The target was the flagellar protein FliT from Paraburkholderia, possibly a single domain of it. Its site was a helical surface where charged and polar side chains surrounded a few hydrophobic ones, and the binder was a nanobody (VHH). All structures and binding outcomes here were predicted by computation, and none came from an assay.

Target sequence: MNKPDLLRRVLDLTLQMEHAAQMDDWQSAARLTRERNPLLMSLGRPKSPEALAAIERIRNVTVAVNQRAETACSELSAEYRAAMSKTSGVAAYQRGAGF

Starting nanobody: EVQLLESGGGEVQPGGSLRLSCAASGFTFEDSVMSWYRQAPGKQREWVSVIFMTGNTSYAESVKGRFTISRDNAKNTLYLQMSSLRAEDTAVYYCAKIRPSDYVLGALGELYWGQGTLVTVKP

The two are predicted to dock like this:
């Protein structure tokens, strides 16, 4: 899988997480997070303005999903929060890639 | 300019089937999350189904098992196969291009809409 296809897949998975959160389907959001985060961590530093914009979109959506998880019933969102905590999310990716 | 043109609506008896199509132009169709919405007379527009770039799908509870969303990226066309239709499915159906959200979960304010196609399920 080349890097542009990988970034597109990570973005698509992030949008699926957003949709699942919107539907209060935290089991699906957790499953999607477990699939997305290893792919996110395998991305290198963005090499174009378009790639940087996509990464910022991924970050912003992830923050919004996390905020919704915090205000949702803790029992319903617990699996999602555990999945996001275990993989350290977008912040860990940005720290490791150096931007 | 984004253009979305729905077709395939019509009148059908309860239990019948229809296939809706949406011809898309003005954007890279295969890189877009696509959705169907509907609006019944006197009601708010409601989400029906979504299909993601990877082909994953999701459905509103009221249509699960009866409707199937699909896409043909070579033809820039979105489909909705409807079966086991009920009177409650009577609505104008809209094809929508979902803008990737930077800041707002699932917001309707940044969707592109078609003109809609009317589906009438006779009593």

Numbering follows each chain sequentially, not an antibody scheme. In the starting model, which served as the first lead, the binder's CDR2 lay along target Asp12, Leu15, Gln16 and His19. CDR1 reached target Arg8, and CDR3 met target Glu18, Gln22, Ala64 and Arg68.

## Variant 1: position 53

The mutation p.Met53Arg replaced a CDR2 methionine that lay against target Asp12 and made a backbone hydrogen bond to it. The sequence containing it was predicted to bind far more loosely and was dropped. No reliable pose emerged, though repulsion from nearby target Arg8 was a plausible cause.

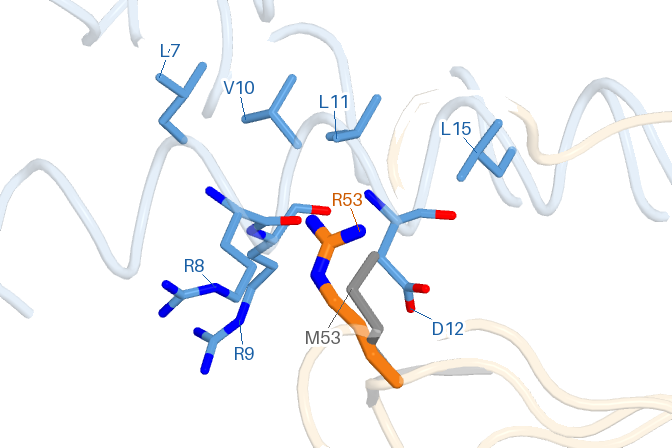
The p.Met53Arg variant laid onto the earlier pose near target Arg8, Leu11 and Asp12, with the old side chain gray, the new one orange and target residues blue. Dashes in these pictures mark polar contacts in a single prediction; the text counts only contacts that most of the models share.

## Variant 2: position 54

In p.Thr54Tyr, the outgoing threonine had touched target Asp12 and hydrogen-bonded to it through backbone and side chain. The mutation improved predicted affinity, and this variant became the current lead. Tyr54 hydrogen-bonded to target Arg8 and rested against Arg8, Arg9 and Asp12. That broader contact probably outweighed binder Leu105 parting from target Ala64.

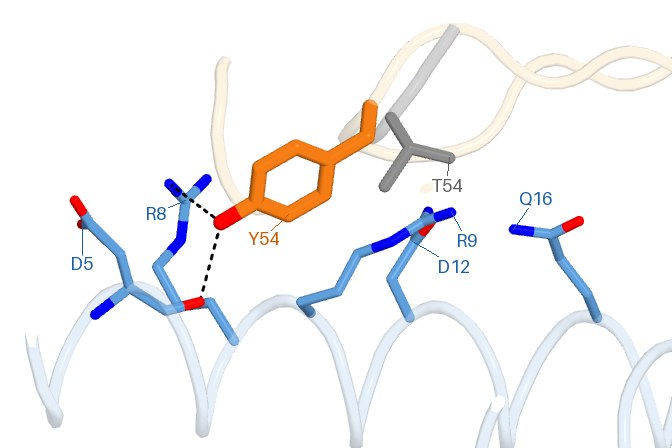
The p.Thr54Tyr mutation with target Arg8, Arg9 and Asp12.

## Variant 3: position 100

In CDR3, p.Pro100Asp replaced a proline whose backbone hydrogen-bonded to target Arg57. Relative to the current lead, it made an equivalent predicted binder and was not kept. Asp100 formed a salt bridge with that arginine, but binder Tyr103 lost contact with target Asn60, perhaps cancelling the gain.

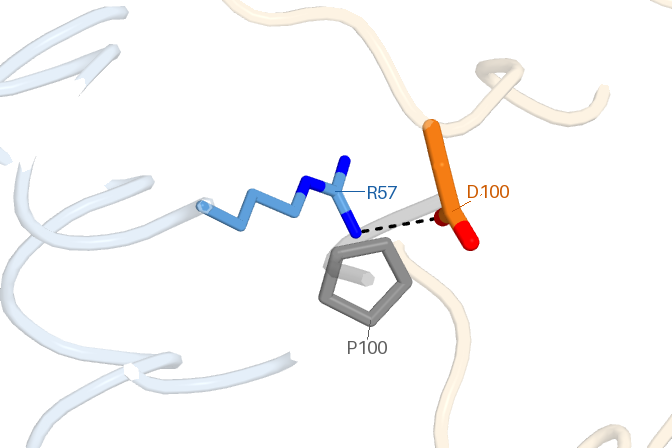
The p.Pro100Asp mutation beside target Arg57, with the old binder laid onto the new pose.

## Variant 4: all three CDRs

Before p.Glu30His/p.Phe52Val/p.Ser101Leu/p.Leu108Gln, binder Glu30 made a backbone hydrogen bond to target Arg8, Phe52 covered target Leu15, Gln16 and His19, and the other two had no persistent contact. As modeled, the set greatly impaired binding and was discarded. The pose was uncertain. Losing the phenyl ring was a likely cause, but no mutation was isolated.

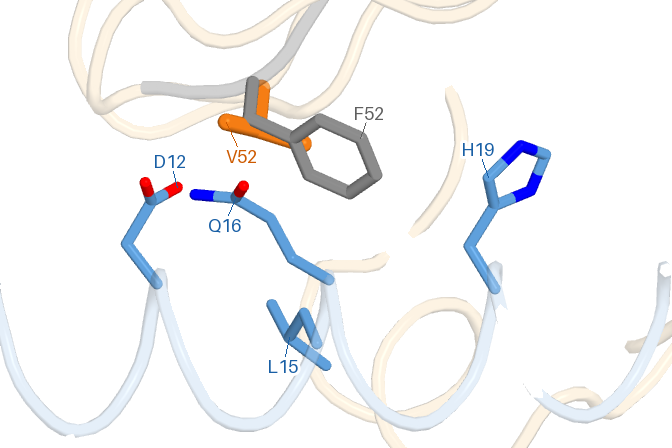
The p.Phe52Val mutation overlaid on the earlier pose near target Leu15, Gln16 and His19.

## Variant 5: CDR3

The set p.Pro100Asp/p.Asp102Ser/p.Tyr103Leu/p.Val104Leu changed a stretch where Pro100 hydrogen-bonded to target Arg57, Asp102 grazed that arginine, Tyr103 lay on target Asn60 and Val104 brushed target Glu18. This sequence was predicted to bind more tightly and became the current lead. The first three positions kept their contacts. Leu104 settled against target Glu18, and both it and binder Leu105 gained backbone hydrogen bonds to that glutamate. A better-seated loop may have been responsible, though no single mutation could be credited.

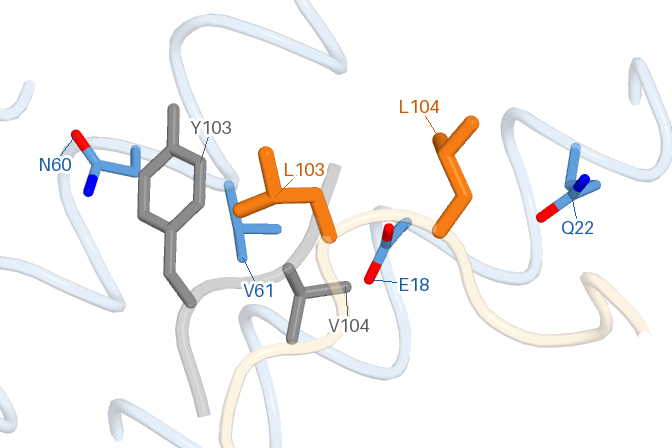
The p.Tyr103Leu/p.Val104Leu pair near target Glu18 and Asn60, with the old binder laid onto the new pose.

## Variant 6: position 54

With p.Tyr54Arg, the binder gave up a tyrosine that contacted target Arg8, Arg9 and Asp12 and hydrogen-bonded to Arg8 and the Asp5 backbone. Computed affinity was severely compromised, so the lead stood. No dependable pose was found, but a positive charge beside two target arginines would probably be repelled.

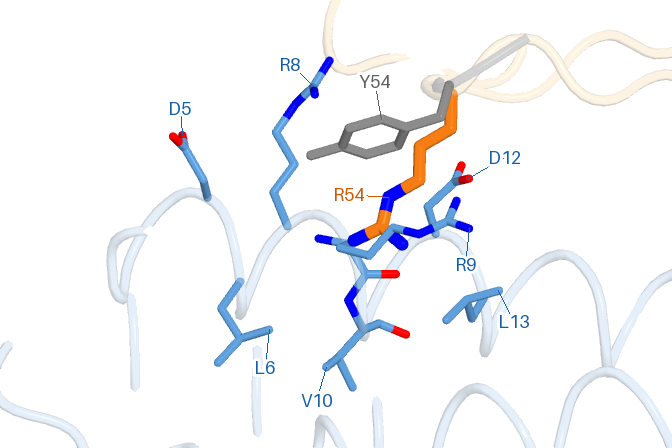
The p.Tyr54Arg variant overlaid on the earlier pose near target Arg8, Arg9 and Asp12.

## Variant 7: position 54

The mutation p.Tyr54Ser put a small hydroxyl side chain where the ring had met target Arg8 and Arg9. It made a poorer predicted binder than the current lead and was set aside. Ser54 hydrogen-bonded to target Asp12 and Gln16, apparently too short to reach the arginines. Binder Leu105 also lost its backbone bond to target Glu18, which may have contributed.

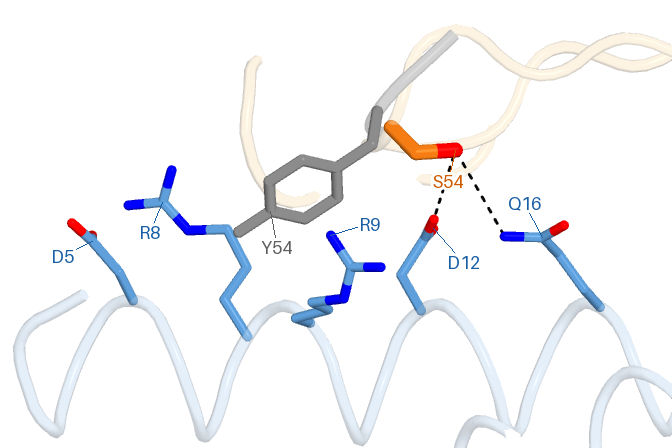
The p.Tyr54Ser mutation with target Arg8, Asp12 and Gln16.

## Variant 8: position 52

Here p.Phe52Thr alone replaced the ring spanning target Leu15, Gln16 and His19. It appeared to impair modeled binding severely and was rejected. The binder could not be placed with confidence. Threonine, like valine earlier, was probably too small to cover this stretch of helix.

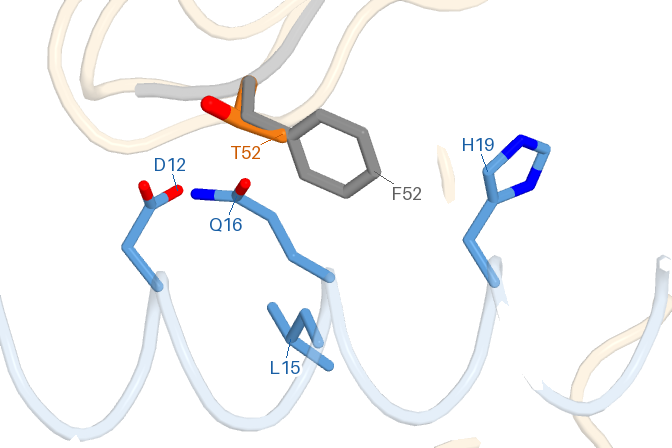
The p.Phe52Thr variant overlaid on the earlier pose near target Leu15, Gln16 and His19.

## Variant 9: position 54

In p.Tyr54Glu, an acid replaced the tyrosine lying against target Arg8, Arg9 and Asp12. The sequence was predicted to bind more loosely, and tyrosine stayed. Glu54 formed a salt bridge with target Arg9 and a backbone hydrogen bond to Asp12. Its charge also sat near that aspartate, a repulsion that likely added to the cost of losing the ring.

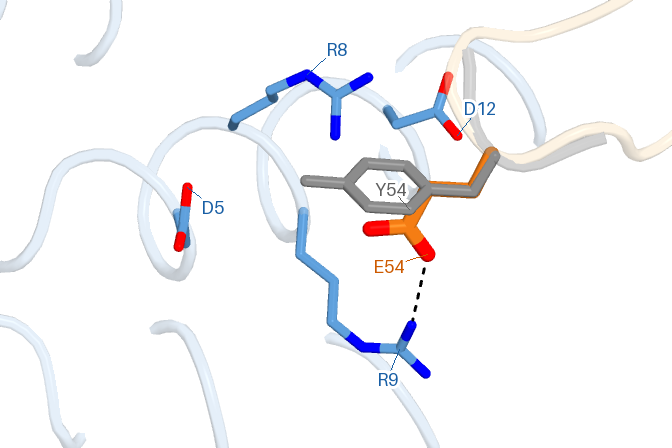
The p.Tyr54Glu mutation with target Arg9 and Asp12.

## Variant 10: position 50

The mutation p.Val50Thr exchanged a valine touching target His19 for a polar residue of similar shape. Predicted affinity was conserved, and the lead was unchanged. Thr50 had no lasting target contact, suggesting that the valine's contact contributed little.

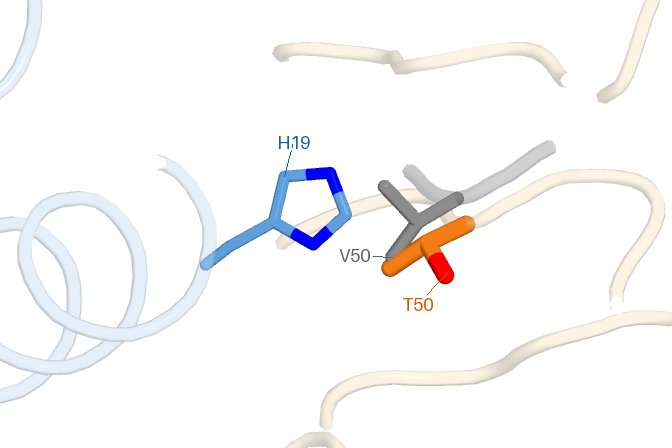
The p.Val50Thr mutation beside target His19.

## Variant 11: all three CDRs

Before p.Glu30Lys/p.Met53Lys/p.Leu104Arg/p.Leu105Gln, Glu30 grazed target Arg8, Met53 lay against target Arg8, Leu11 and Asp12, and the two leucines together engaged target Glu18, His19 and Gln22. Relative to the current lead, the set made a far poorer predicted binder and was dropped. It yielded no trustworthy pose. Added positive charge and lost hydrophobic surface were both possible causes.

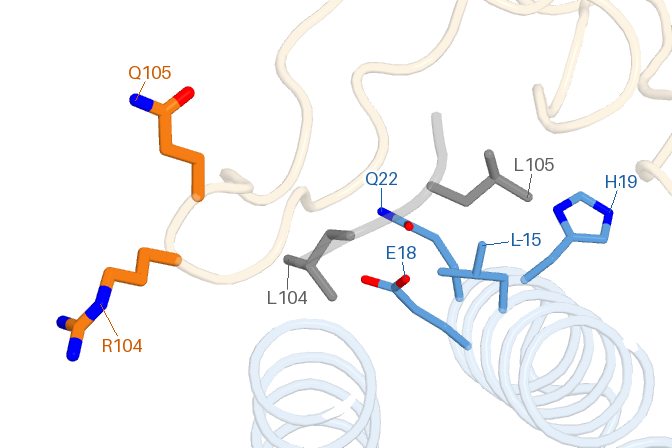
The p.Leu104Arg/p.Leu105Gln pair overlaid on the earlier pose near target Glu18, His19 and Gln22.

## Variant 12: position 104

The mutation p.Leu104Tyr replaced a leucine that rested on target Glu18 and made a backbone hydrogen bond to it. Modeled binding appeared about the same, so leucine stayed. Tyr104 still lay on the glutamate but lacked the bond, and binder Asp100 lost its backbone bond to target Arg57. The larger ring may have compensated.

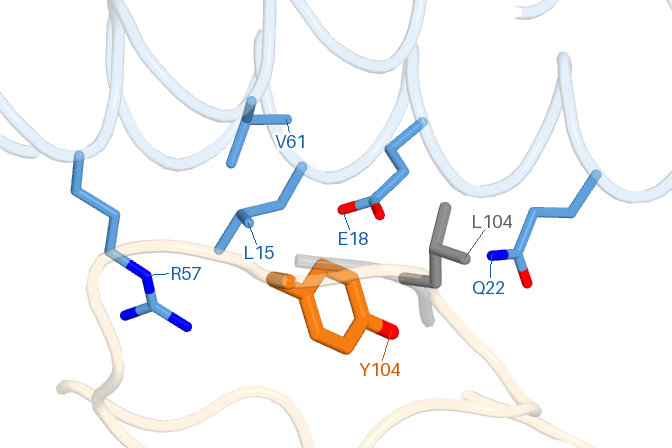
The p.Leu104Tyr mutation with target Glu18, Gln22 and Arg57.

## Variant 13: position 111

Further along CDR3, p.Leu111Tyr changed a residue with no regular target contact. The sequence containing it was predicted to bind more tightly and became the current lead. Tyr111 made no steady contact either, but binder Leu103, Leu104 and Leu105 gained contacts with target Ala64, His19 and Arg68, respectively. The effect was presumably indirect, through the shape of the loop.

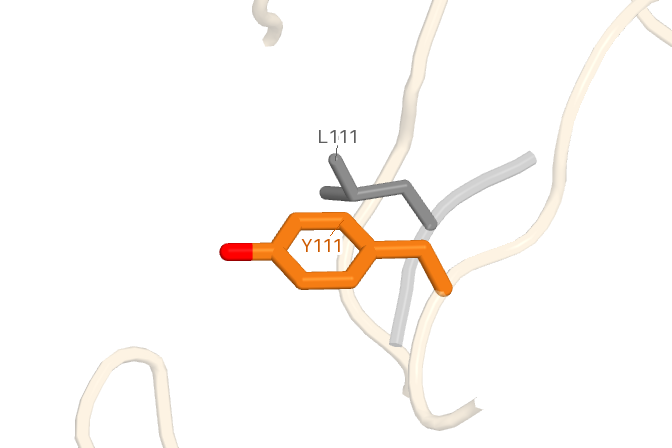
The p.Leu111Tyr mutation, with no target residue near enough to be drawn.

## Variant 14: position 58

In p.Ser58Ile, the outgoing serine had touched and hydrogen-bonded to target His19. Expected affinity was compromised, and serine was retained. Ile58 lay against target His19 and Met23, and binder Leu104 gained contact with target Gln22. The extra packing apparently did not repay the lost hydrogen bond.

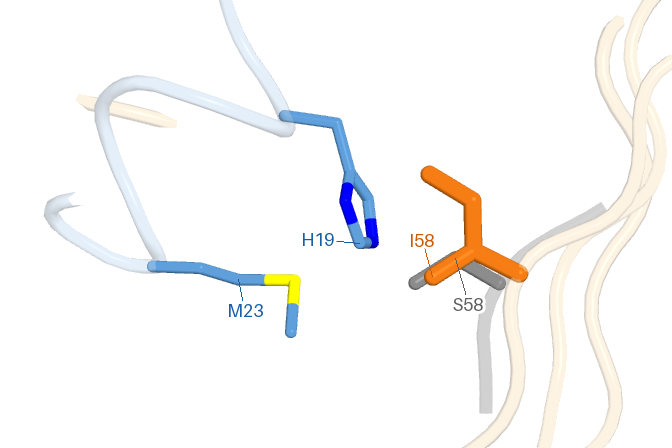
The p.Ser58Ile mutation with target His19 and Met23.

## Variant 15: position 30

In CDR1, p.Glu30Tyr replaced a glutamate whose backbone hydrogen-bonded to target Arg8. It made a predicted binder equivalent to the current lead and was not adopted. Tyr30 kept that bond and added packing and a further hydrogen bond to the arginine, while binder Tyr54 gained a bond to the target Arg9 backbone. These contacts did not explain the flat result.

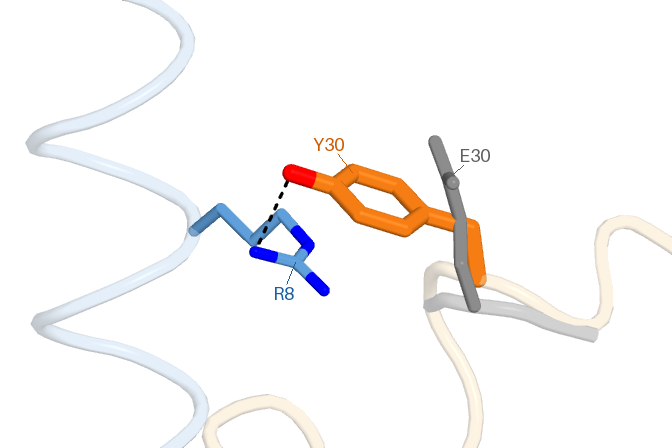
The p.Glu30Tyr mutation beside target Arg8.

## Variant 16: CDR2 and CDR3

Before p.Val50Gln/p.Tyr54Trp/p.Arg99Asp/p.Asp100Gln, Val50 touched target His19 and Tyr54 engaged target Asp5, Arg8, Arg9 and Asp12. Binder Arg99 skimmed target Arg57, which Asp100 held by a salt bridge and a backbone hydrogen bond. As modeled, the combination greatly impaired binding and was discarded. With no credible pose, the damage could not be traced to any one mutation.

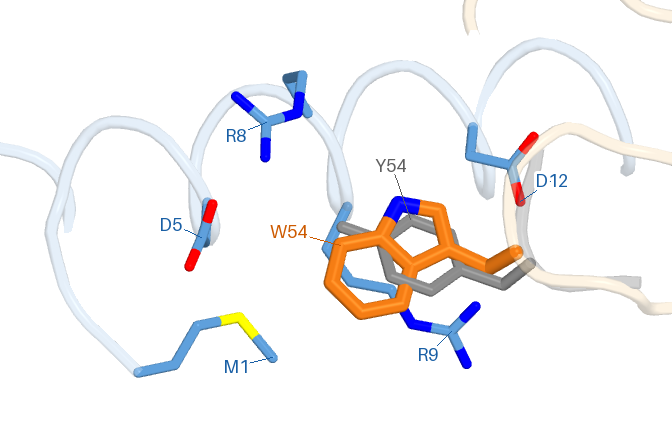
The p.Tyr54Trp mutation with target Asp5, Arg8, Arg9 and Asp12.

## Variant 17: all three CDRs

In p.Glu30Trp/p.Val50Asn/p.Asn56Lys/p.Ile98Glu, the old residues had, respectively, bonded to target Arg8 through the backbone, touched His19, hydrogen-bonded to Gln16 and brushed Arg57. The sequence was predicted to bind far more loosely and was rejected. Trp30 kept the backbone bond, Asn50 hardly reached target His19, and Lys56 touched target Gln16 without bonding. Glu98 paired with target Arg57 but sat near the like-charged Glu18, and binder residues 103 to 105 each lost an interaction. Both the missing Gln16 bond and a disturbed CDR3 may have mattered.

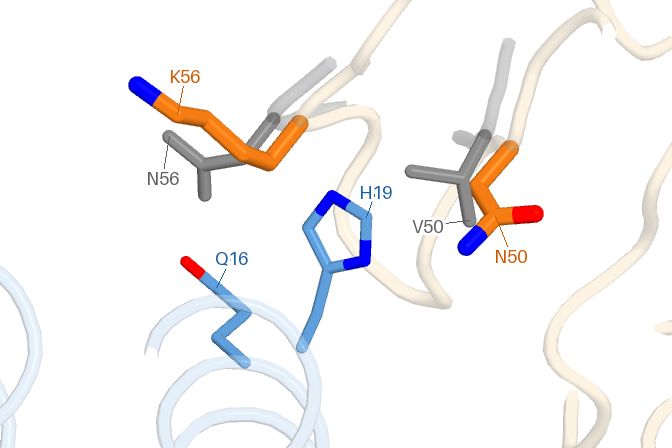
The p.Val50Asn/p.Asn56Lys pair with target Gln16 and His19.

## Variant 18: position 54

The mutation p.Tyr54Ser recurred, now alongside binder Tyr111, again removing the ring from target Arg8 and Arg9. Predicted affinity was conserved, and the lead stood. Ser54 hydrogen-bonded only to target Asp12. This time binder Leu105 kept its bond to target Glu18, so a better-supported CDR3 may have made serine tolerable.

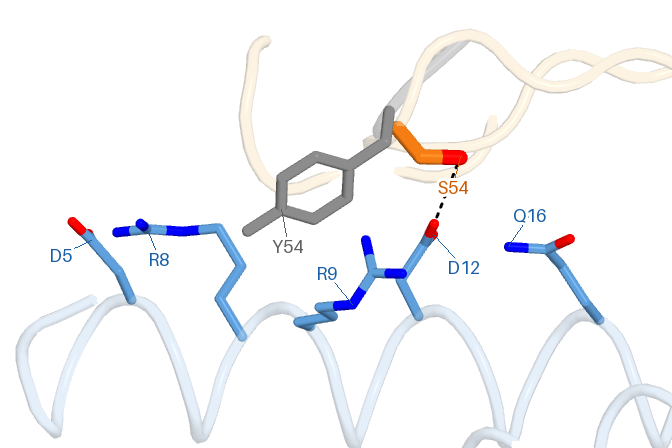
The p.Tyr54Ser mutation with target Arg8, Arg9 and Asp12.

## Variant 19: position 54

With p.Tyr54His, a smaller ring replaced the tyrosine bonded to target Arg8 and the Asp5 backbone. It made a poorer predicted binder than the current lead and was not kept. His54 still touched target Arg8, Arg9 and Asp12 but hydrogen-bonded only to Asp12, and binder Leu103 left target Ala64. A ring alone was seemingly insufficient.

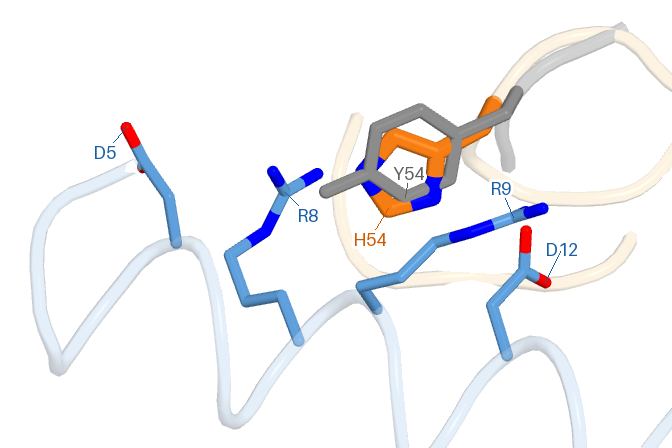
The p.Tyr54His mutation with target Asp5, Arg8, Arg9 and Asp12.

## The resulting design

Variant 13 was the best overall, carrying p.Thr54Tyr/p.Pro100Asp/p.Asp102Ser/p.Tyr103Leu/p.Val104Leu/p.Leu111Tyr. It was predicted to bind far better than the starting nanobody, with a confidently modeled interface.

Final nanobody: EVQLLESGGGEVQPGGSLRLSCAASGFTFEDSVMSWYRQAPGKQREWVSVIFMYGNTSYAESVKGRFTISRDNAKNTLYLQMSSLRAEDTAVYYCAKIRDSSLLLGALGEYYWGQGTLVTVKP

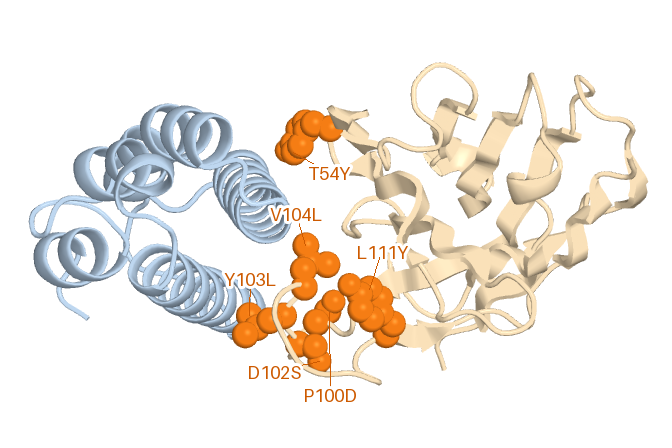
The whole final complex, with the target pale blue, the binder pale orange and side chains differing from the start as orange spheres.

## What the predictions favored

In CDR2, the predictions favored a large aromatic at 52 over target Leu15, Gln16 and His19, and an uncharged methionine at 53 against target Arg8, Leu11 and Asp12. Tyrosine suited 54, combining ring packing with hydrogen bonds to target Asp5 and Arg8, although serine matched it in one background. Serine at 58, bonded to target His19, was preferred to isoleucine. Binder Asn56 bonded to target Gln16, Asp31 paired with target Arg8, and Trp47 covered target His19 and Met23, but none of these three was tested alone.

In CDR3, the favored arrangement had leucines at 103 to 105 spanning target Glu18, His19, Gln22, Val61, Ala64 and Arg68, with backbone hydrogen bonds to Glu18 and Gln22. Tyrosine at 111 appeared to help indirectly. Asp100 paired with target Arg57 but brought no predicted gain alone, and tyrosine at 30 or 104 and threonine at 50 were merely tolerated.

The predictions argued against arginine at 53 or 54 near the target's own arginines, glutamate or histidine at 54, a small residue at 52, and trading the hydrogen bond at 58 for hydrophobic bulk.